The target is the ethyl tert-butyl ether degradation protein EthD from Halomonas.

Target sequence: MIEVLVLYANRDGMRFDDDYFLKKHVELAKRLLRPYGLNYMRITRGSDRMSPYHAVAHLGIDSLDSFKAAIDTIGSTLFEDIPRFTDVEPLIQVSQVVWEQRLS

Starting nanobody, numbered sequentially along the chain: DVQLVESGGGLVQAGGSLRLSCAASGFNISKYGMYWGRQAPGKGREWVSGIKPKDGDTAYASSVKGRFTISRDNAKNTLYLQMNNLKPEDTALYYCARYDWTYLRFSLYWGQGTQVTVSS

Modelled complex:
């Protein structure tokens, strides 16, 4: 399983429409990625203005191959939506999950 | 190398019309996503309208839908915003922007903008 991080850095004077992001973009991403093995999605917001990132999306996906297939097919639709809510260039990190435990 | 130059702003009375132009150089606008944004005095930047690179599908903010039309002329490498039935709340610095992505890289570039002032 892989985890994809999408990180939106805090910048002075940035535009970030939190309402559109949560109500429109996150729902779009969930709908489009589900057929490609999306297992979970978590959105976190920085605790304050000193946080390095305004928002971080955490995407759990079955495999790197599933994610590559998603990007090749519906990636343009996801990236073309970004200007509608932000002028921050996201940083994207694709990682392999090497340890995980639910503690409840 | 990449340059976006907006023009066509000015002073207009409410209910009037203006057409903004964005002359692009250093790239072919047909290969990139393009959008218009605006920034009103004392307010944050707002996305207004966008056009997709290939099929030319367009989208509009709800505040301008039905009044504004985005278009492009690929031969002139120019993006347009036709603004009809202008309202005082449309007063802003209007700028055009290019966006692209390759694999996992998302990039933005925008111009300095052109001022639109709508008198009541």
């Amino acid at each position: 399983m892989i985890e994809v991080l999408v990180l939106y850095a805090n910048r002075d004077g940035m535009r970030f429409d939190d309402d559109y992001f949560l109500k429109k973009h996150v729902e779009l991403a969930k709908r489009l990625l589900r057929p490609y093995g999306l297992n979970y999605m978590r959105i976190t917001r920085g605790s304050d203005r000193m946080s390095p990132y305004h928002a971080v999306a955490h995407l759990g996906i079955d495999s790197l191959d599933s994610f590559k297939a998603a990007i090749d097919t519906i990636g343009s639709t996801l990236f073309e939506d970004i200007p509608r809510f932000t002028d921050v260039e996201p940083l994207i990190q694709v990682s392999q999950v090497v340890w995980e435990q639910r503690l409840s | 190398d990449v340059q976006l130059v907006e023009s066509g702003g000015g002073l207009v009375q409410a209910g009037g019309s203006l057409r903004l132009s964005c002359a692009a150089s250093g790239f072919n606008i047909s290969k990139y996503g393009m959008y218009w944004g605006r920034q009103a005095p004392g307010k944050g930047r707002e996305w207004v309208s966008g056009i997709k690179p290939k099929d030319g599908d367009t989208a509009y903010a709800s505040s301008v839908k039905g009044r504004f039309t985005i278009s492009r002329d690929n031969a002139k490498n120019t993006l347009y915003l036709q603004m009809n039935n202008l309202k005082p709340e449309d007063t802003a610095l209007y700028y055009c922007a290019r966006y692209d992505w390759t694999y996992l890289r998302f990039s933005l570039y925008w111009g300095q903008g052109t001022q639109v002032t709508v008198s009541s």

All structures and outcomes here are computed predictions, untested by experiment.

## Trial 1: L108R

Leu108, in the binder's CDR3 loop, rests against target Asp87 and Glu89 and hydrogen-bonds to Glu89 through its backbone. With arginine here, computed binding goes down, and no reliable pose emerges. A positive charge beside two acids looks attractive, so the contacts do not explain the loss.

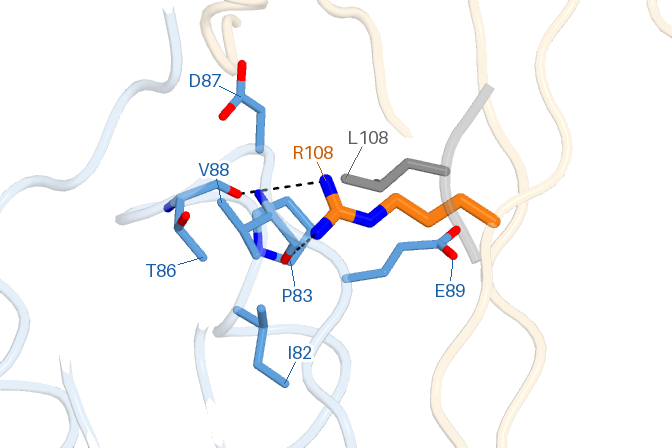
L108R near target Asp87 and Glu89, with the old side chain gray, the new one orange and target residues blue. The close-ups each come from a single predicted structure, whose polar contacts are dashed; the text counts only contacts that most of the models share.

## Trial 2: W101H

Histidine replaces CDR3 Trp101, which lies across the target's helical residues Ile71, Gly75, Ser76 and Phe79. The variant is a far poorer predicted binder, with an uncertain placement. The smaller, more polar ring probably cannot cover this patch.

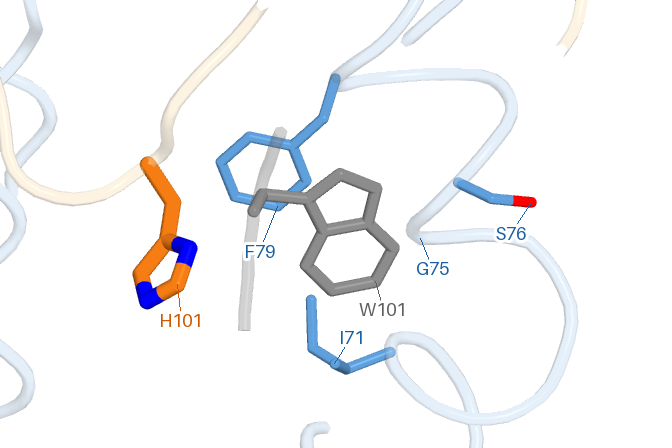
W101H laid onto the earlier pose, beside target Ile71, Gly75, Ser76 and Phe79.

## Trial 3: Y99M/L108Q

In CDR3, Tyr99 touches target Glu80 and Pro83, while Leu108 meets target Asp87 and Glu89. Computed binding goes up sharply with both mutations, and this becomes the working design.

Met99 keeps both of tyrosine's partners, and Gln108 retains the contacts with Glu89. The binder's framework Arg45 trades its earlier contacts, including a salt bridge, for backbone hydrogen bonds to target Arg15 and Asp87, and binder Lys52 gains a hydrogen bond to target Thr77. Flexible methionine may fit the helix better, or glutamine may suit the acidic loop, but their effects cannot be separated.

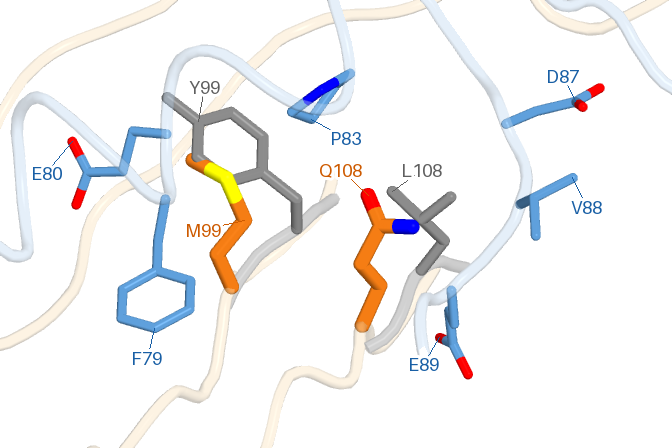
Y99M/L108Q with target Glu80, Pro83, Asp87 and Glu89.

## Trial 4: K52T/R105Y

Lys52 in CDR2 hydrogen-bonds to target Thr77, whereas Arg105 in CDR3 only grazes target Ile92. The calculation strongly disfavors this pair and finds no dependable pose. Threonine may be too short to replace lysine, though the tyrosine could also be responsible.

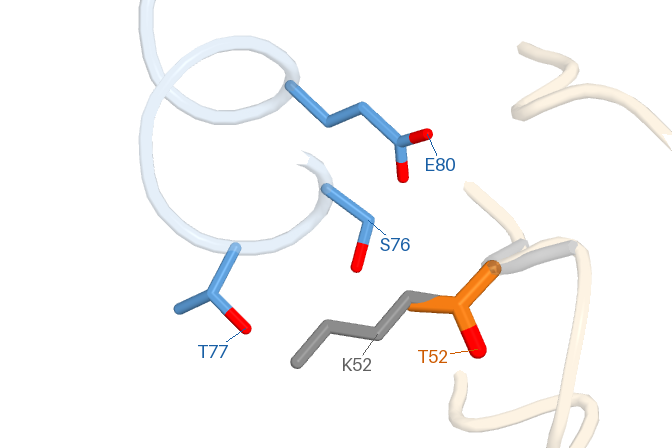
K52T overlaid on the earlier pose, near target Ser76, Thr77 and Glu80.

## Trial 5: M99S/S107T

Binder Met99 sits against target Glu80 and Pro83, and CDR3 Ser107 just brushes target Glu89. Computed binding drops steeply when both change, leaving the complex poorly defined. Losing methionine's packing is a plausible cause, but this trial does not isolate it.

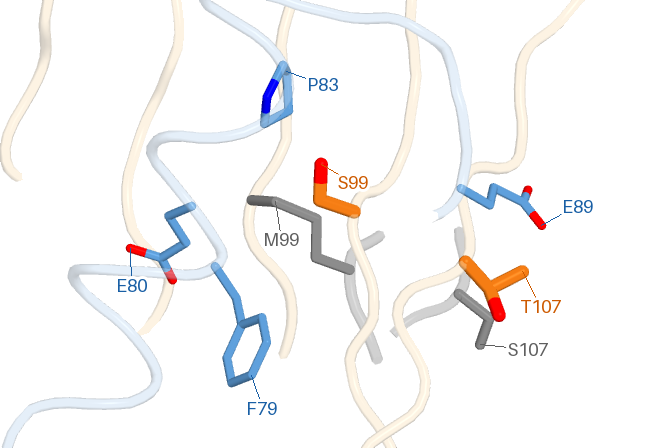
M99S/S107T with target Glu80, Pro83 and Glu89.

## Trial 6: L104D

CDR3 Leu104, which contacts Val94 on a target strand, becomes aspartate. The result is a much poorer predicted binder with no settled pose. A short, negatively charged side chain is probably costly beside a nonpolar surface, especially with target Glu89 nearby.

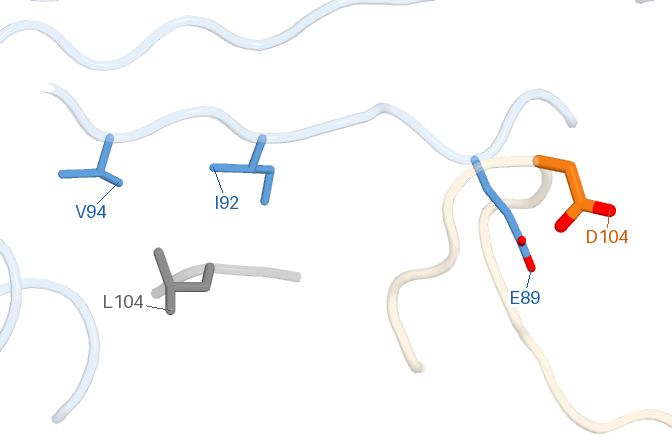
L104D laid onto the earlier pose, near target Glu89, Ile92 and Val94.

## Trial 7: M99D/S107Y

Aspartate takes Met99's place against target Glu80 and Pro83, and tyrosine replaces Ser107 at the edge of target Glu89. The combination is heavily disfavored by the calculation and cannot be placed reliably. Repulsion from Glu80 may contribute, as may tyrosine's bulk.

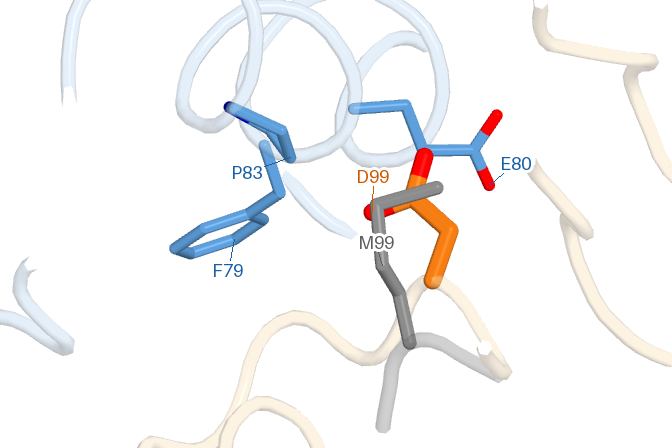
M99D superimposed on the earlier pose, with target Phe79, Glu80 and Pro83.

## Trial 8: M99S/Y103W

Binder Met99 covers target Glu80 and Pro83, while CDR3 Tyr103 nestles among target Leu64, Phe67, Lys68 and Ile71. Computed binding falls far below that of the working design. No convincing pose remains, and with two packing sites altered, either could be at fault.

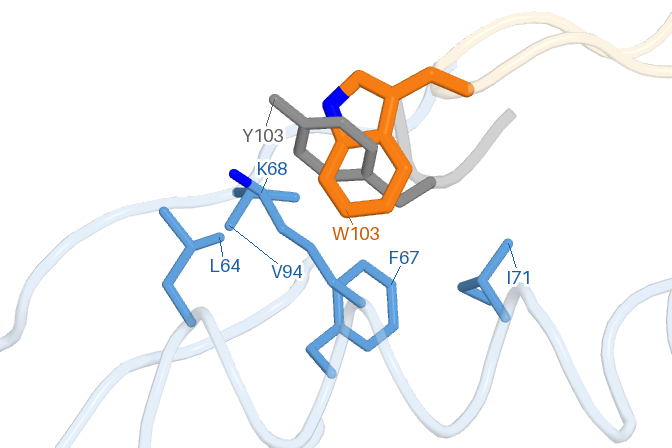
Y103W with target Leu64, Phe67, Lys68 and Ile71.

## Trial 9: A59Q/F106I

CDR2 Ala59 scarcely reaches target Arg84, but CDR3 Phe106 fits among target Phe79, Ile82, Glu89 and Pro90. This variant is a poorer predicted binder.

Gln59 remains peripheral. Ile106 keeps target Phe79 and Pro90 and adds Ile92, but loses Ile82 and Glu89. Binder Lys52 also loses its hydrogen bond to target Thr77. An aromatic ring may fill this site better, although the glutamine could share the blame.

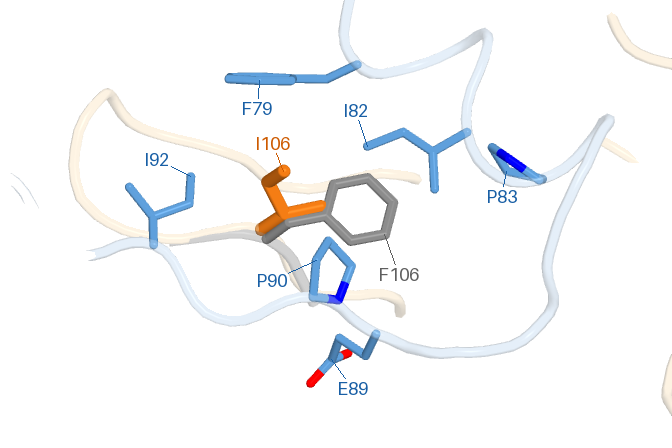
F106I among target Phe79, Ile82, Glu89, Pro90 and Ile92.

## Trial 10: K54E/M99N

CDR2 Lys54 has no consistent partner, while Met99 leans on target Glu80 and Pro83. Mutating both sends computed binding down sharply and leaves the pose unresolved. Short, polar asparagine may pack poorly, and the charge reversal at binder position 54 may add to the cost.

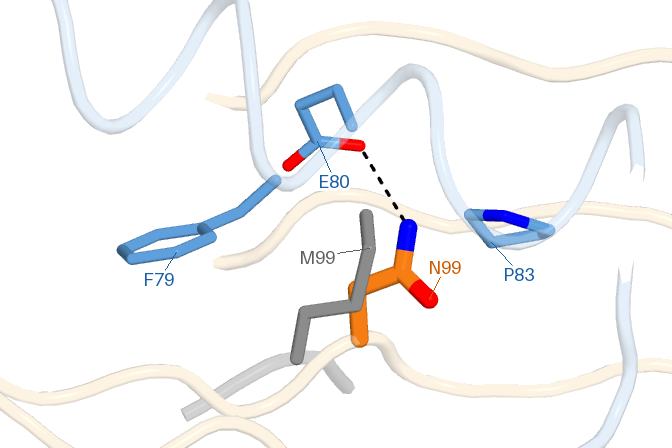
M99N beside target Phe79, Glu80 and Pro83.

## Trial 11: G33L/R105L

Gly33 in CDR1 makes a backbone hydrogen bond to target Glu80, and binder Arg105 lightly touches target Ile92. The calculation strongly disfavors the two leucines. Without a trustworthy pose, it is unclear whether replacing glycine or removing arginine matters more.

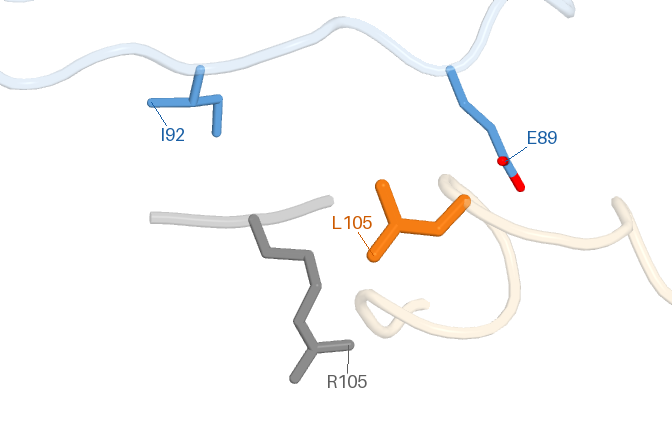
R105L laid onto the earlier pose, near target Glu89 and Ile92.

## Trial 12: M99S

Serine now replaces Met99, against target Glu80 and Pro83, with no accompanying mutation. It gives a far poorer predicted binder, again without a defined pose. This mutation alone could therefore account for trials 5 and 8. Since tyrosine and methionine both support a pose, the position probably needs a sizable packing surface.

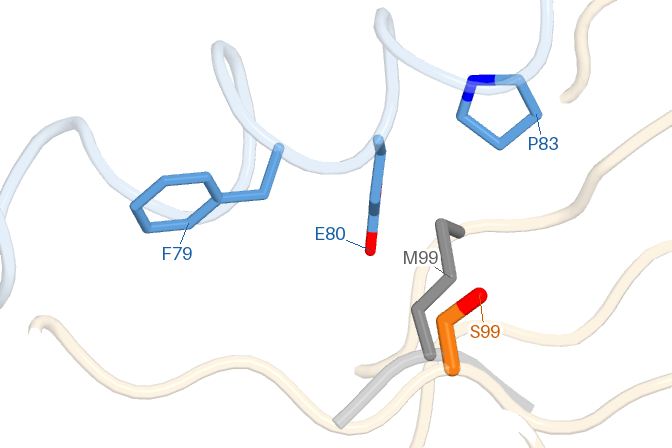
M99S beside target Phe79, Glu80 and Pro83.

## Trial 13: P53S

Pro53 in CDR2 makes only glancing contact with target Ser76 and Glu80. With serine, computed binding goes up, and P53S joins the working design.

Ser53 hydrogen-bonds to Glu80 through both backbone and side chain. Proline has neither a backbone NH nor a hydroxyl, which likely explains the gain. Binder Lys54 also bonds to the backbone of target Thr73, while binder Arg45 and Lys52 lose their hydrogen bonds to target Asp87 and Thr77, respectively.

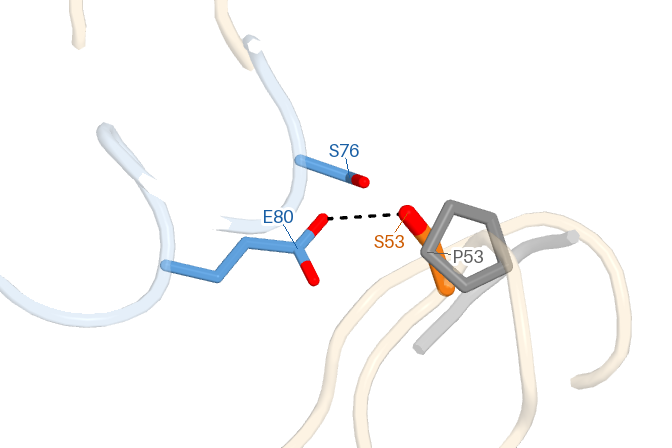
P53S with target Ser76 and Glu80.

## Trial 14: Y35V/L104I

CDR1 Tyr35 rests on target Pro83, and binder Leu104 on target Val94. Together the mutations are strongly disfavored by the calculation, and the binder's placement becomes uncertain. Valine may fall short of Pro83, or isoleucine's branching near the backbone may disturb CDR3.

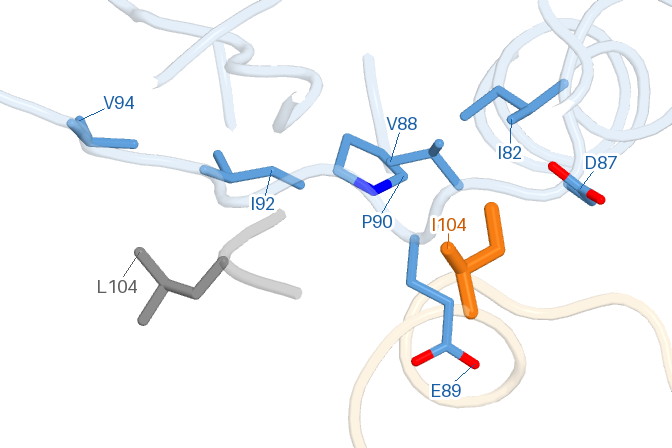
L104I overlaid on the earlier pose, near target Glu89, Ile92 and Val94.

## Trial 15: Y103W

The only residue changed is Tyr103, which contacts target Leu64, Phe67, Lys68 and Ile71. Computed binding goes down by a large margin. Trp103 loses Leu64, and binder Trp101 loses a hydrogen bond it makes to target Glu80 in the working design. The larger ring may shift the loop enough to unsettle its neighbor.

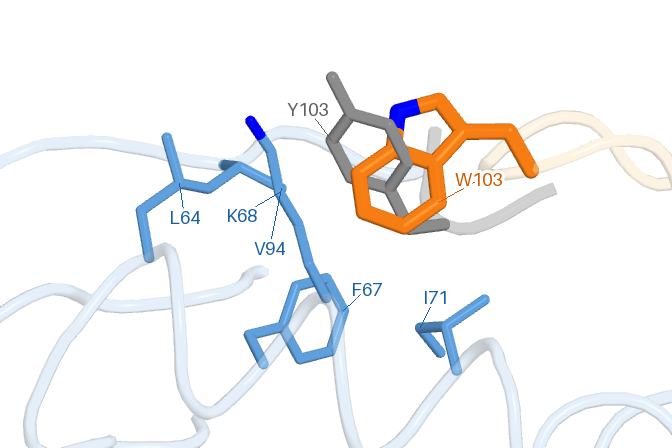
Y103W against target Leu64, Phe67, Lys68 and Ile71.

## Trial 16: T102Y

Tyrosine replaces CDR3 Thr102, which skims target Ile71, Phe79 and Ile92. A much poorer predicted binder results. Tyr102 finds no lasting contact, and although binder Leu104 picks up target Phe67, Trp101 loses target Gly75, Ser76 and its bond to Glu80. Threonine probably helps shape the loop despite touching little itself.

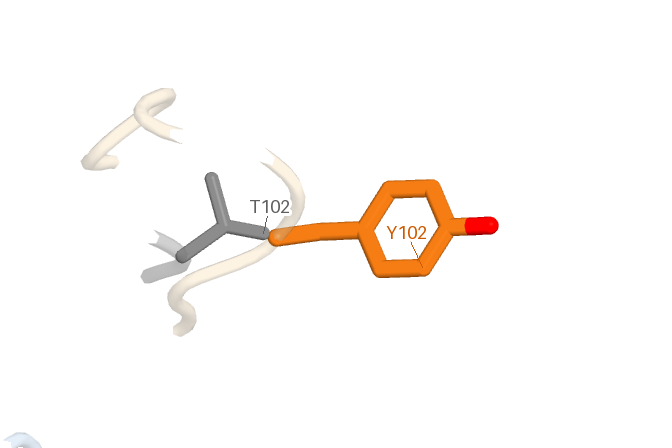
T102Y, with no target residue close enough to draw.

## Trial 17: W101Y/Y103W

Binder Trp101 spans target Ile71, Gly75, Ser76 and Phe79 and bonds to Glu80, while Tyr103 covers the adjoining helical patch. The calculation disfavors the new aromatic pair by a wide margin.

Tyr101 still bonds to Glu80 but loses Ile71 and Gly75. Trp103 keeps tyrosine's partners and adds target Val94, while binder Phe106 leaves target Pro83. These rings seem not to be interchangeable, though Y103W was already costly alone, so the share of W101Y is unknown.

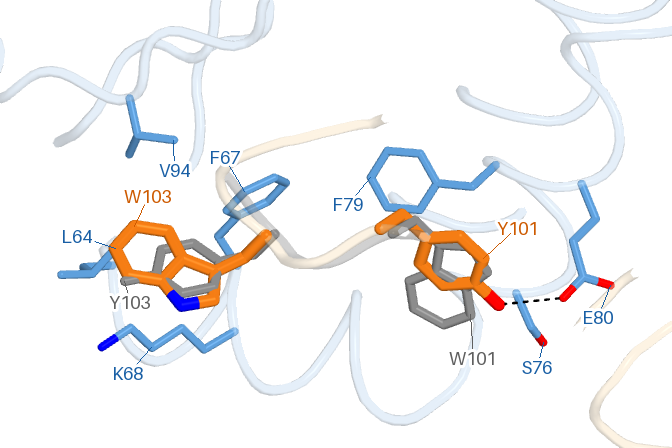
W101Y/Y103W with target Leu64, Phe67, Ser76, Phe79, Glu80 and Val94.

## Trial 18: G33M/Y103H

Binder Gly33 bonds through its backbone to target Glu80, and Tyr103 lies on target Leu64, Phe67, Lys68 and Ile71. Computed binding goes down with this pair.

Met33 settles against target Glu80 and Pro83, so a side chain can fit here, but the backbone bond disappears. His103 makes no steady contact, and several other contacts rearrange. Uncovering the helical patch may outweigh the new packing.

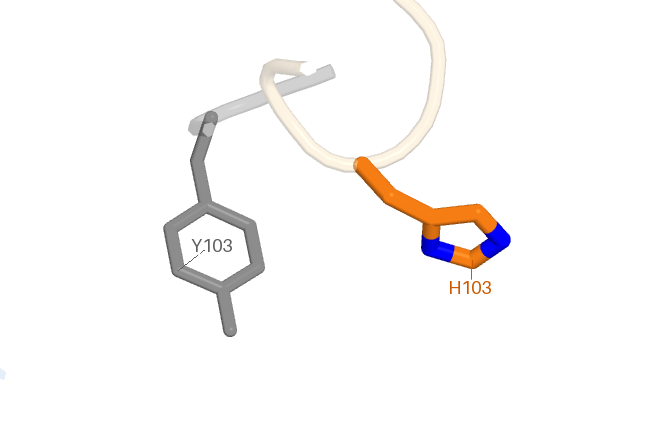
Y103H with the old binder laid onto the new pose and no target residue near enough to draw.

## Trial 19: K52N/L104R

Binder Lys52 now lies against target Thr77 and Glu80, and Leu104 against target Val94. The variant is a better predicted binder and becomes the working design.

Asn52 hydrogen-bonds to target Glu80 and the backbone of Ser76, while Arg104 only grazes target Ile92 and Val94. Binder Tyr103 extends to Val94, and Gly33 loses its bond to Glu80. The asparagine's bonds are a plausible source of the gain, but neither mutation is tested alone.

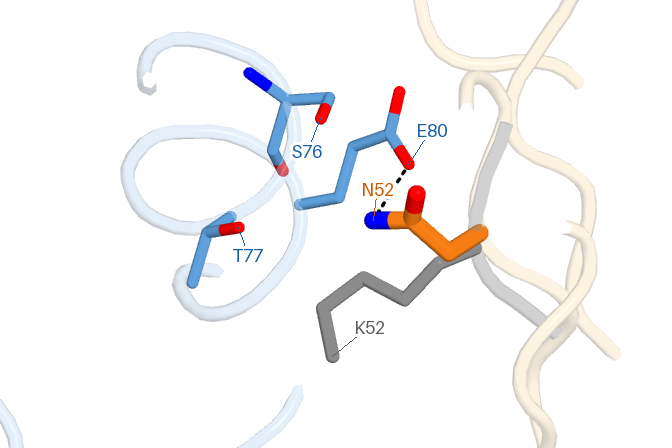
K52N with target Ser76, Thr77 and Glu80.

## What the target wants

The best design overall carries K52N/P53S/Y99M/L104R/L108Q. It is a far better predicted binder than the start, with a confidently modelled interface.

Final sequence: DVQLVESGGGLVQAGGSLRLSCAASGFNISKYGMYWGRQAPGKGREWVSGINSKDGDTAYASSVKGRFTISRDNAKNTLYLQMNNLKPEDTALYYCARMDWTYRRFSQYWGQGTQVTVSS

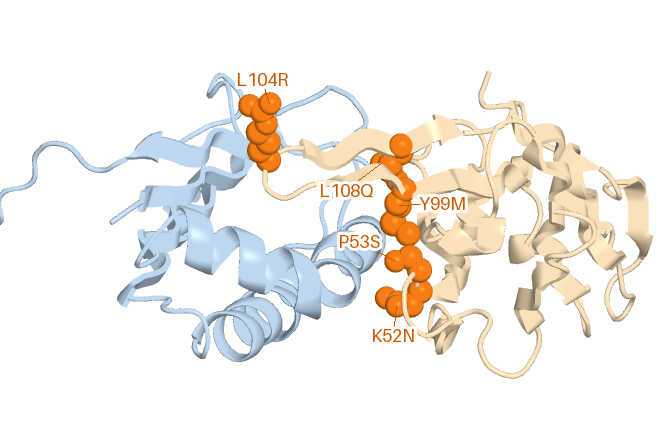
The final complex, with the target pale blue, the binder pale orange and the mutated side chains as orange spheres.

The predictions favor an aromatic CDR3 core: Trp101 over target Ile71 and Phe79, Tyr103 against target Leu64, Phe67 and Lys68, and Phe106 among target Phe79, Ile82 and Pro90. Binder Met99, Tyr35 and framework Trp47 supply large packing surfaces around target Pro83.

Around that core they favor hydrogen bonding, from binder Asn52 and Ser53 to target Glu80, Lys54 to target Thr73, Gln108 to target Glu89, and Arg45 to target Arg15 and Asp87.

On the binder, they argue against short polar residues at 99, other rings at 101 or 103, a bulky ring at 102, and aspartate at 104, where leucine and arginine are both accommodated. Arginine at 108 is also disfavored, so nearby target acids alone are not enough reason to add a positive charge.